# Substitutions in a minibinder against a bacterial ferritin/Dps domain protein

The target was a bacterial ferritin/Dps domain-containing protein, and the binder was an 89-residue minibinder. Every structure and outcome described here was computed, not measured.

Target sequence: MNKKLTKSVNAYIANVGLGYIKLHNLHWNVVGSQFKAVHEYLESLYDSFADVLDESAEILKMCGEQPVASLKEYLALATISELPDKSIDQKKALQIALSDLETLRDQAAAVRTLANKDDVFGIANLMEDHIENYAKQIWFLRSMLA

Starting binder: DEELSPAQEKVVEELIKVAEEAIEKRRGKKPEKPKIYLDDKDLVFIEFDDDTVIVIYLRGSISVEKAAEIIRKNLDDGDVIFVPVKVEN

The site was mostly helical. It comprised an N-terminal patch with the target's K3, K4 and K7, a stretch from S99 to K117, and the loop residue T79.

The starting binder met it mainly through β-strands. Binder L43 and F45 lay against target A110, Y57 and F82 against T103, and V53 and V80 against K4. Binder E47 and D79 formed salt bridges with target K117 and K7, respectively. Each mutant was compared with the template, the best design up to that point, which was initially this starting binder.

## 1. G78E

Introduced into the template, G78E produced a large loss in predicted binding. The binder's loop glycine had grazed target K3, K4 and K7. Glutamate might have been expected to pair with these lysines, but it only brushed K7. The backbone hydrogen bond from binder F82 to target T79 also disappeared, so the new charge may have disturbed the fit without earning a salt bridge.

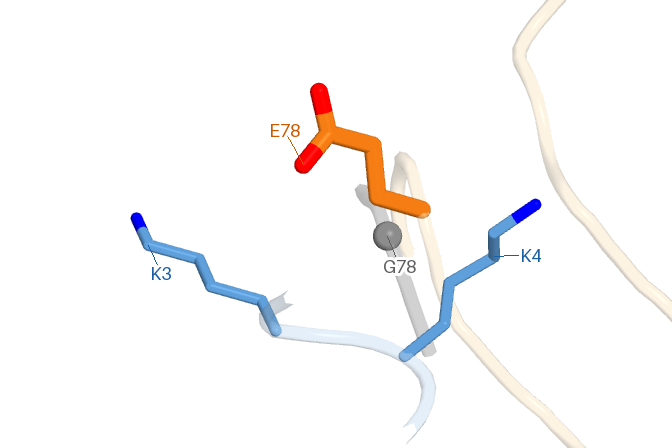
G78E near target K3 and K4, with the old side chain in gray, the new one in orange and target residues in blue. These views use one predicted model apiece and draw its polar contacts as dashes; the discussion ignores those that don't recur across predictions.

## 2. I62M

For I62M, predicted binding was lower. This binder loop residue exchanged faint contact with target T79 and S81 for equally faint contact with T103. The hydrogen bonds from binder D39 to target T113 and binder F82 to target T79 were lost, suggesting a shifted pose that outweighed relief of the repulsion between binder D42 and target D106.

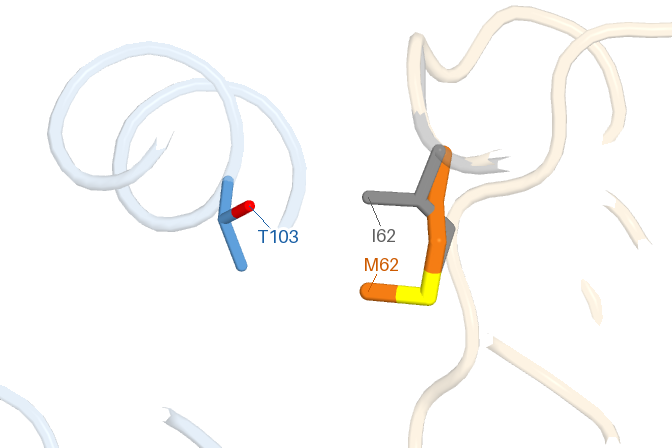
I62M beside target T103, with the old binder laid onto the new pose.

## 3. S61L

The S61L mutant was predicted to bind much worse. The binder's loop serine had no consistent contact with the target, and leucine only skimmed target S99. A largely exposed hydrophobic side chain offers little, but the contacts did not explain a drop this large.

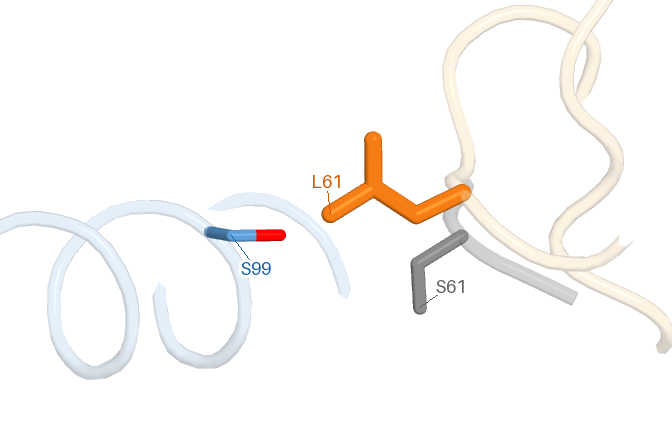
S61L beside target S99.

## 4. D50E+G78E

In the template, D50E+G78E produced a large loss in predicted binding. Binder loop position 50, previously clear of the target, now grazed K4, while E78 made no lasting contact. Binder D51 stopped packing against target K4, and binder Y57 lost its hydrogen bond to target D106. Neither glutamate found a firm partner in this pose.

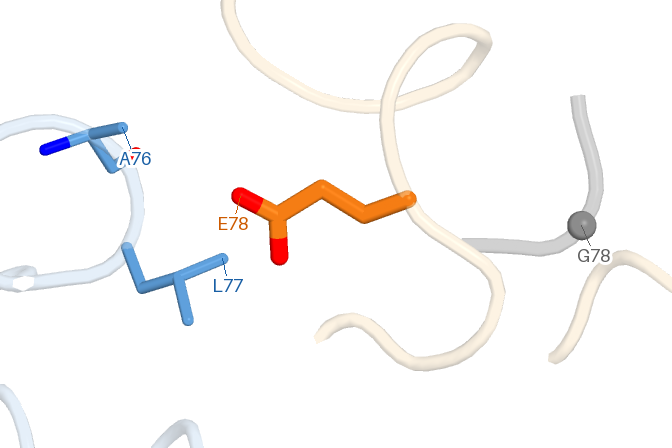
G78E near target A76 and L77, with the old binder laid onto the new pose.

## 5. D39E+G78E

For D39E+G78E, modelled binding was lower. D39, on the binder's first strand, had packed against target T113 and hydrogen-bonded to it, whereas the longer glutamate only brushed it. Binder E78 lightly touched target K7 and L77. The same D51 and Y57 contacts were lost as in the previous mutant, so the weakening appeared to be spread across the interface.

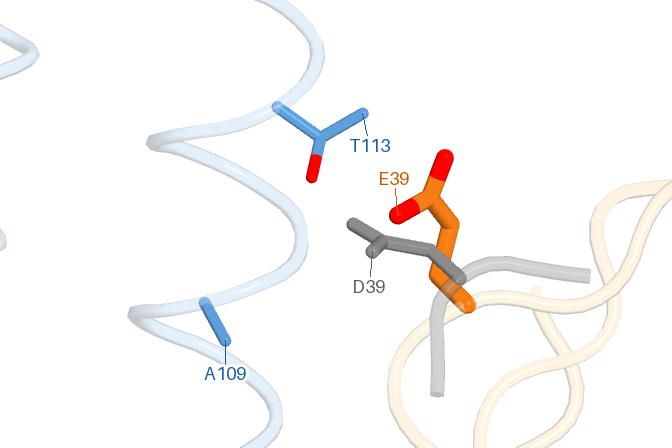
D39E beside target A109 and T113.

## 6. G78Y

The G78Y mutant was predicted to bind much worse. No reliable pose emerged, leaving no new contacts to compare with the glycine's. A bulky aromatic ring may have been hard to accommodate where this binder loop passed the target's lysines.

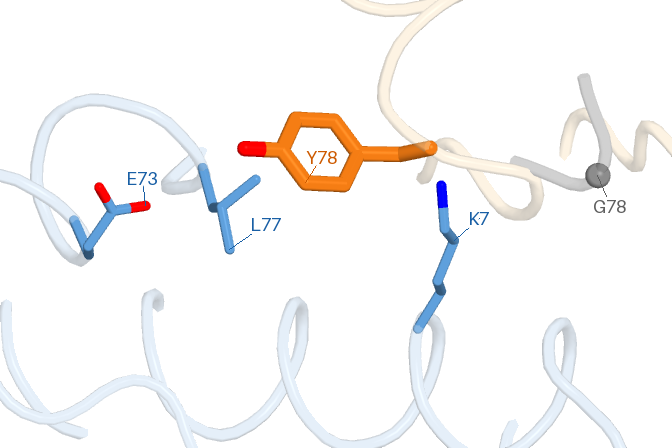
G78Y near target K7, E73 and L77, with the mutant laid onto the earlier design's pose.

## 7. E2L+D39E

Placed in the template, E2L+D39E produced a loss in predicted binding. Binder position 2 stayed clear of the target with either side chain. Binder E39 packed against target T113 without the aspartate's hydrogen bond, and the bond from binder Y57 to target D106 also went. Neither substitution was tested alone, so the loss could not be assigned to one.

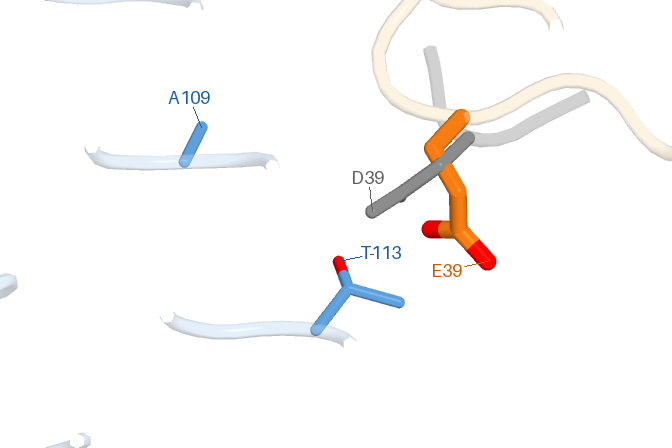
D39E with target A109 and T113.

## 8. Y57A+S61L+G78E

For Y57A+S61L+G78E, predicted binding was lower. Y57, on the binder's third strand, had packed against target T103 and D106, but alanine only grazed D106. Binder L61 settled against target S99, E78 stayed at the fringe of the lysines, and F82 gained packing on target D106.

The binder lost its I70 and F82 contacts with target T79, along with the salt bridge from its D79 to target K7. Even so, the drop was milder than with S61L or G78E alone, so the effects did not simply add.

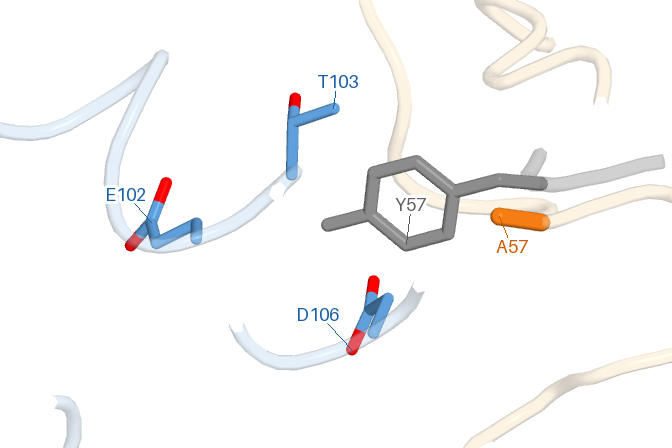
Y57A beside target E102, T103 and D106.

## 9. D50E+I62M+G78E

The D50E+I62M+G78E mutant was predicted to bind much worse. Binder E50 formed a backbone hydrogen bond to target K4, M62 packed against target T79, and E78 brushed target K3 and K7. Only binder D51's packing on K4 was lost elsewhere. These mostly favorable-looking changes did not account for the result.

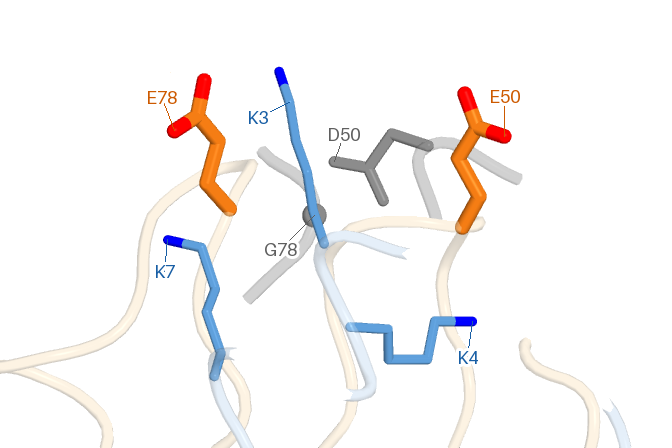
G78E and D50E near target K3, K4 and K7.

## 10. D39E+D40S

Introduced into the template, D39E+D40S produced a gain in predicted binding, and both substitutions were carried forward. Binder E39 kept the packing on target T113 but not the hydrogen bond, and binder Y57 lost its bond to target D106. Position 40, also on the first strand, had no persistent target contact before or after.

The contacts therefore did not explain the gain. D39E had fared worse with other partners, which hinted that removing the charge at position 40 helped, but D40S was never tested alone.

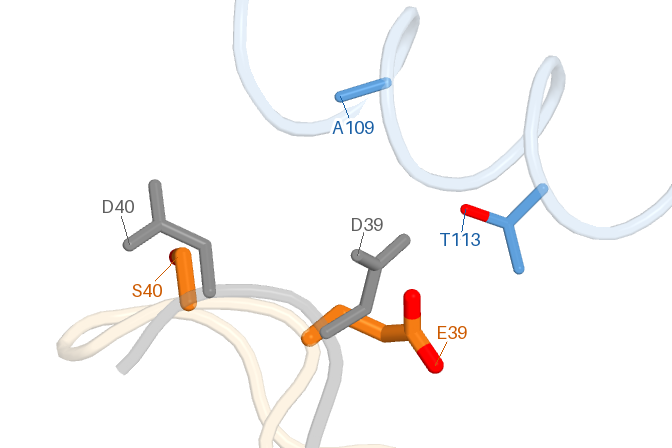
D39E and D40S near target A109 and T113.

## 11. Y57R+D79I+F82L

For Y57R+D79I+F82L, predicted binding was far lower, and no dependable pose was found. In the template, binder Y57 had rested on target E102, T103 and D106. On the binder's fourth strand, D79 had paired with target K7, and F82 had covered target T103 and Q107. Losing a salt bridge and both rings probably removed too much support, although their separate shares were unknown.

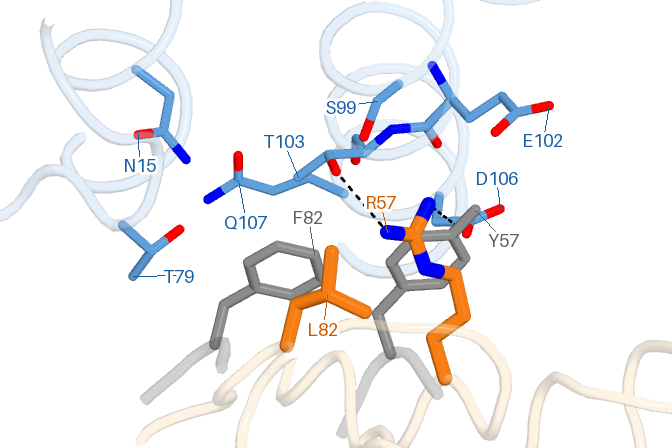
F82L and Y57R among target N15, T79, S99, E102, T103, D106 and Q107.

## 12. Y57A

The Y57A mutant was predicted to bind better and became the template. Alanine gave up the tyrosine's contacts with target E102 and T103 but still packed against D106. Binder L43 gained packing on target D106 and A109, and binder D42 no longer sat near the like-charged D106. Binder D51 traded its packing and salt bridge with target K4 for a backbone hydrogen bond.

The smaller side chain probably let the sheet settle more snugly on the helix. Here the gain could be credited to a single substitution.

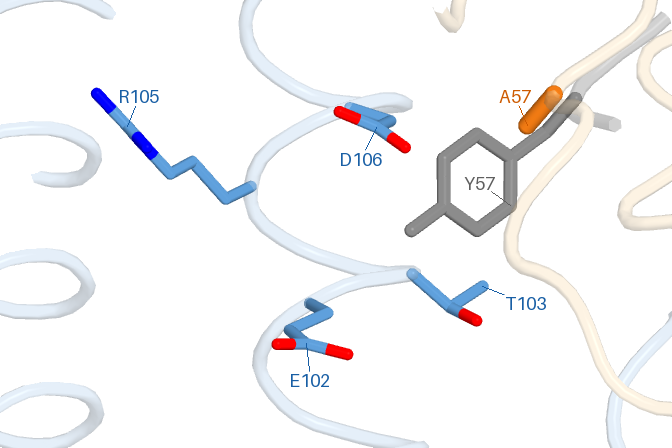
Y57A beside target E102, T103, R105 and D106.

## 13. D50E+I62M+G78E

Added to the template, D50E+I62M+G78E produced a gain in predicted binding, and all three were kept. Binder E50 made a backbone hydrogen bond to target K4, and M62 turned a glancing contact with target T79 into packing. Binder E78 skimmed target K3, K4 and K7, where its negative charge may have been loosely complementary.

The same set had done much worse in mutant 9 with similar contacts. The template now carried D39E+D40S+Y57A, which may have seated the binder so that these loop contacts came without a cost elsewhere. No member of the set could be credited separately.

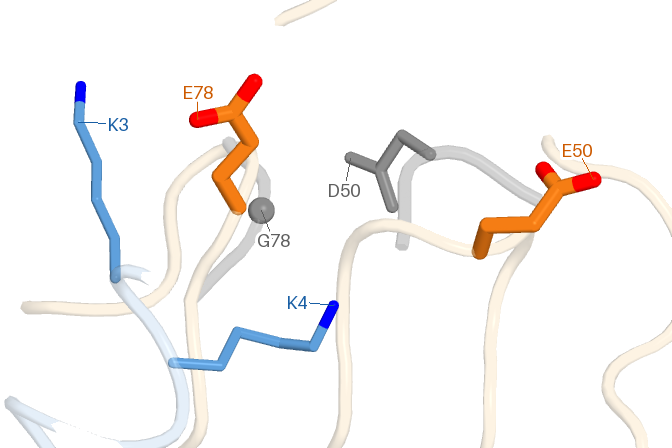
G78E and D50E near target K3 and K4.

## 14. E47D+E78Q

For E47D+E78Q, modelled binding was lower, and the template was retained. E47, on the binder's second strand, had formed a salt bridge with target K117, whereas the shorter aspartate only brushed target K4. Binder Q78 kept the light lysine contacts without the charge, and V80 gained packing on target L114. The broken salt bridge was the most visible likely cause, though neutralizing position 78 may have contributed.

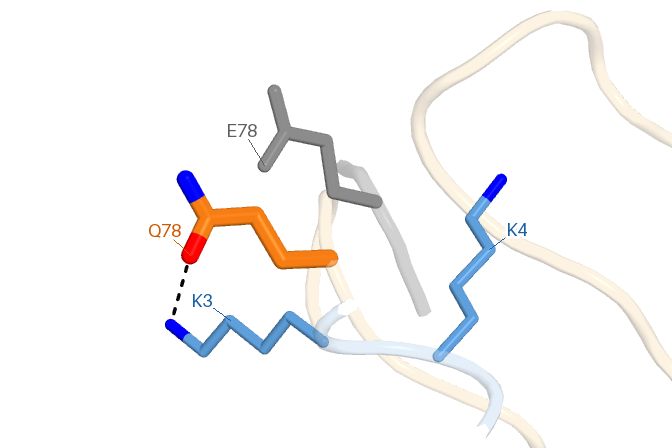
E78Q near target K3 and K4.

## 15. E39T+F82Q

The E39T+F82Q mutant was predicted to bind much worse and yielded no trustworthy pose. In the template, binder E39 had both packed against and hydrogen-bonded to target T113, while F82 lay across target T103, D106 and Q107. Threonine may have lacked the reach, and glutamine the broad nonpolar face. Both mutants that replaced F82 lost a reliable pose, but neither changed it alone.

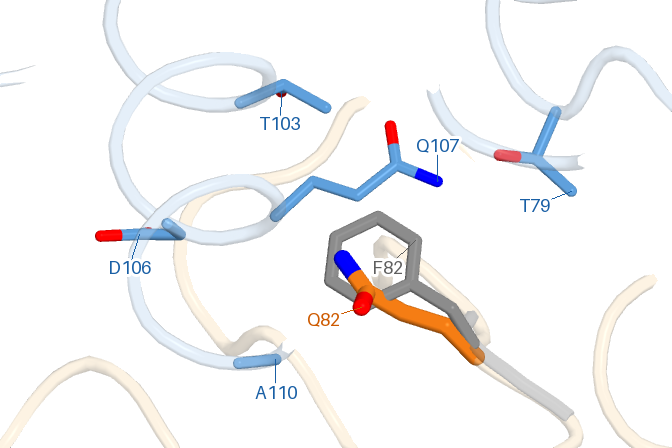
F82Q among target T79, T103, D106, Q107 and A110, with the mutant laid onto the earlier design's pose.

## 16. E39D+A57L+E78K

Introduced into the template, E39D+A57L+E78K produced a large loss in predicted binding. Binder D39 preserved the contacts with target T113, and L57 still packed on target D106, but K78 lost touch with the target's lysines. Packing of binder L43 on target A109 and binder P84 on target T79 disappeared.

New salt bridges, from binder E47 to target K4 and binder R59 to target D106, did not compensate. Renewed bulk at position 57 and charge repulsion at position 78 were both plausible causes.

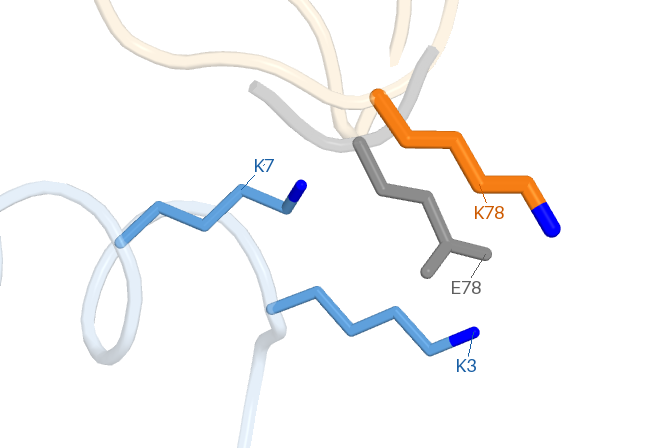
E78K near target K3 and K7, with the old binder laid onto the new pose.

## The final design

The best design was mutant 13, which carried D39E+D40S+D50E+Y57A+I62M+G78E. It was predicted to bind far better than the starting binder, and its interface was modelled with confidence.

Final binder: DEELSPAQEKVVEELIKVAEEAIEKRRGKKPEKPKIYLESKDLVFIEFDEDTVIVIALRGSMSVEKAAEIIRKNLDDEDVIFVPVKVEN

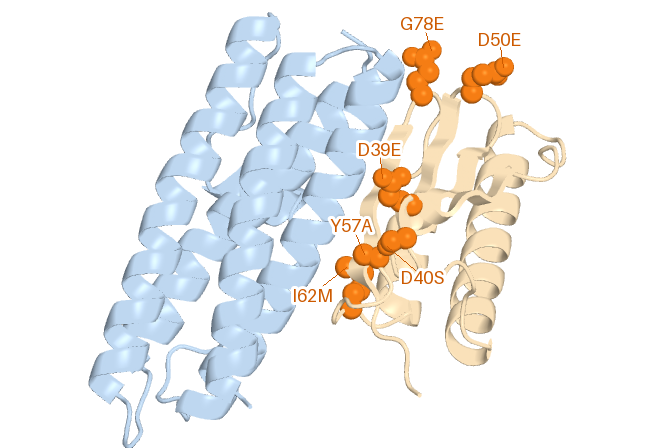
The whole final complex, with the target in pale blue, the binder in pale orange and side chains differing from the start as orange spheres.

## What this target wants from a binder

The predictions favored a largely nonpolar sheet face against the target's helical stretch. Binder L43, F45 and V55 covered the area around target A110, while F82 and P84 covered T103 and its neighbors. Alanine at binder position 57, facing target D106, outperformed tyrosine.

Around that core, the favored design used acidic side chains with enough reach: binder E47 for target K117, D79 for K7, and E39 for T113, where aspartate could make the same contacts. Binder R59 paired with target E102 but lay near the like-charged R105 and R142. Binder V53, V80 and the E50 backbone bond held target K4, and M62 covered target T79. The loop substitutions at 50, 62 and 78 helped as a group, and only once D39E+D40S+Y57A was in place.

The predictions argued against leucine at binder position 61 and tyrosine at 78. Less directly, since these came in combinations, they argued against replacing F82 or D79, shortening E47, restoring bulk at 57, or placing lysine at 78 beside the target's own lysines.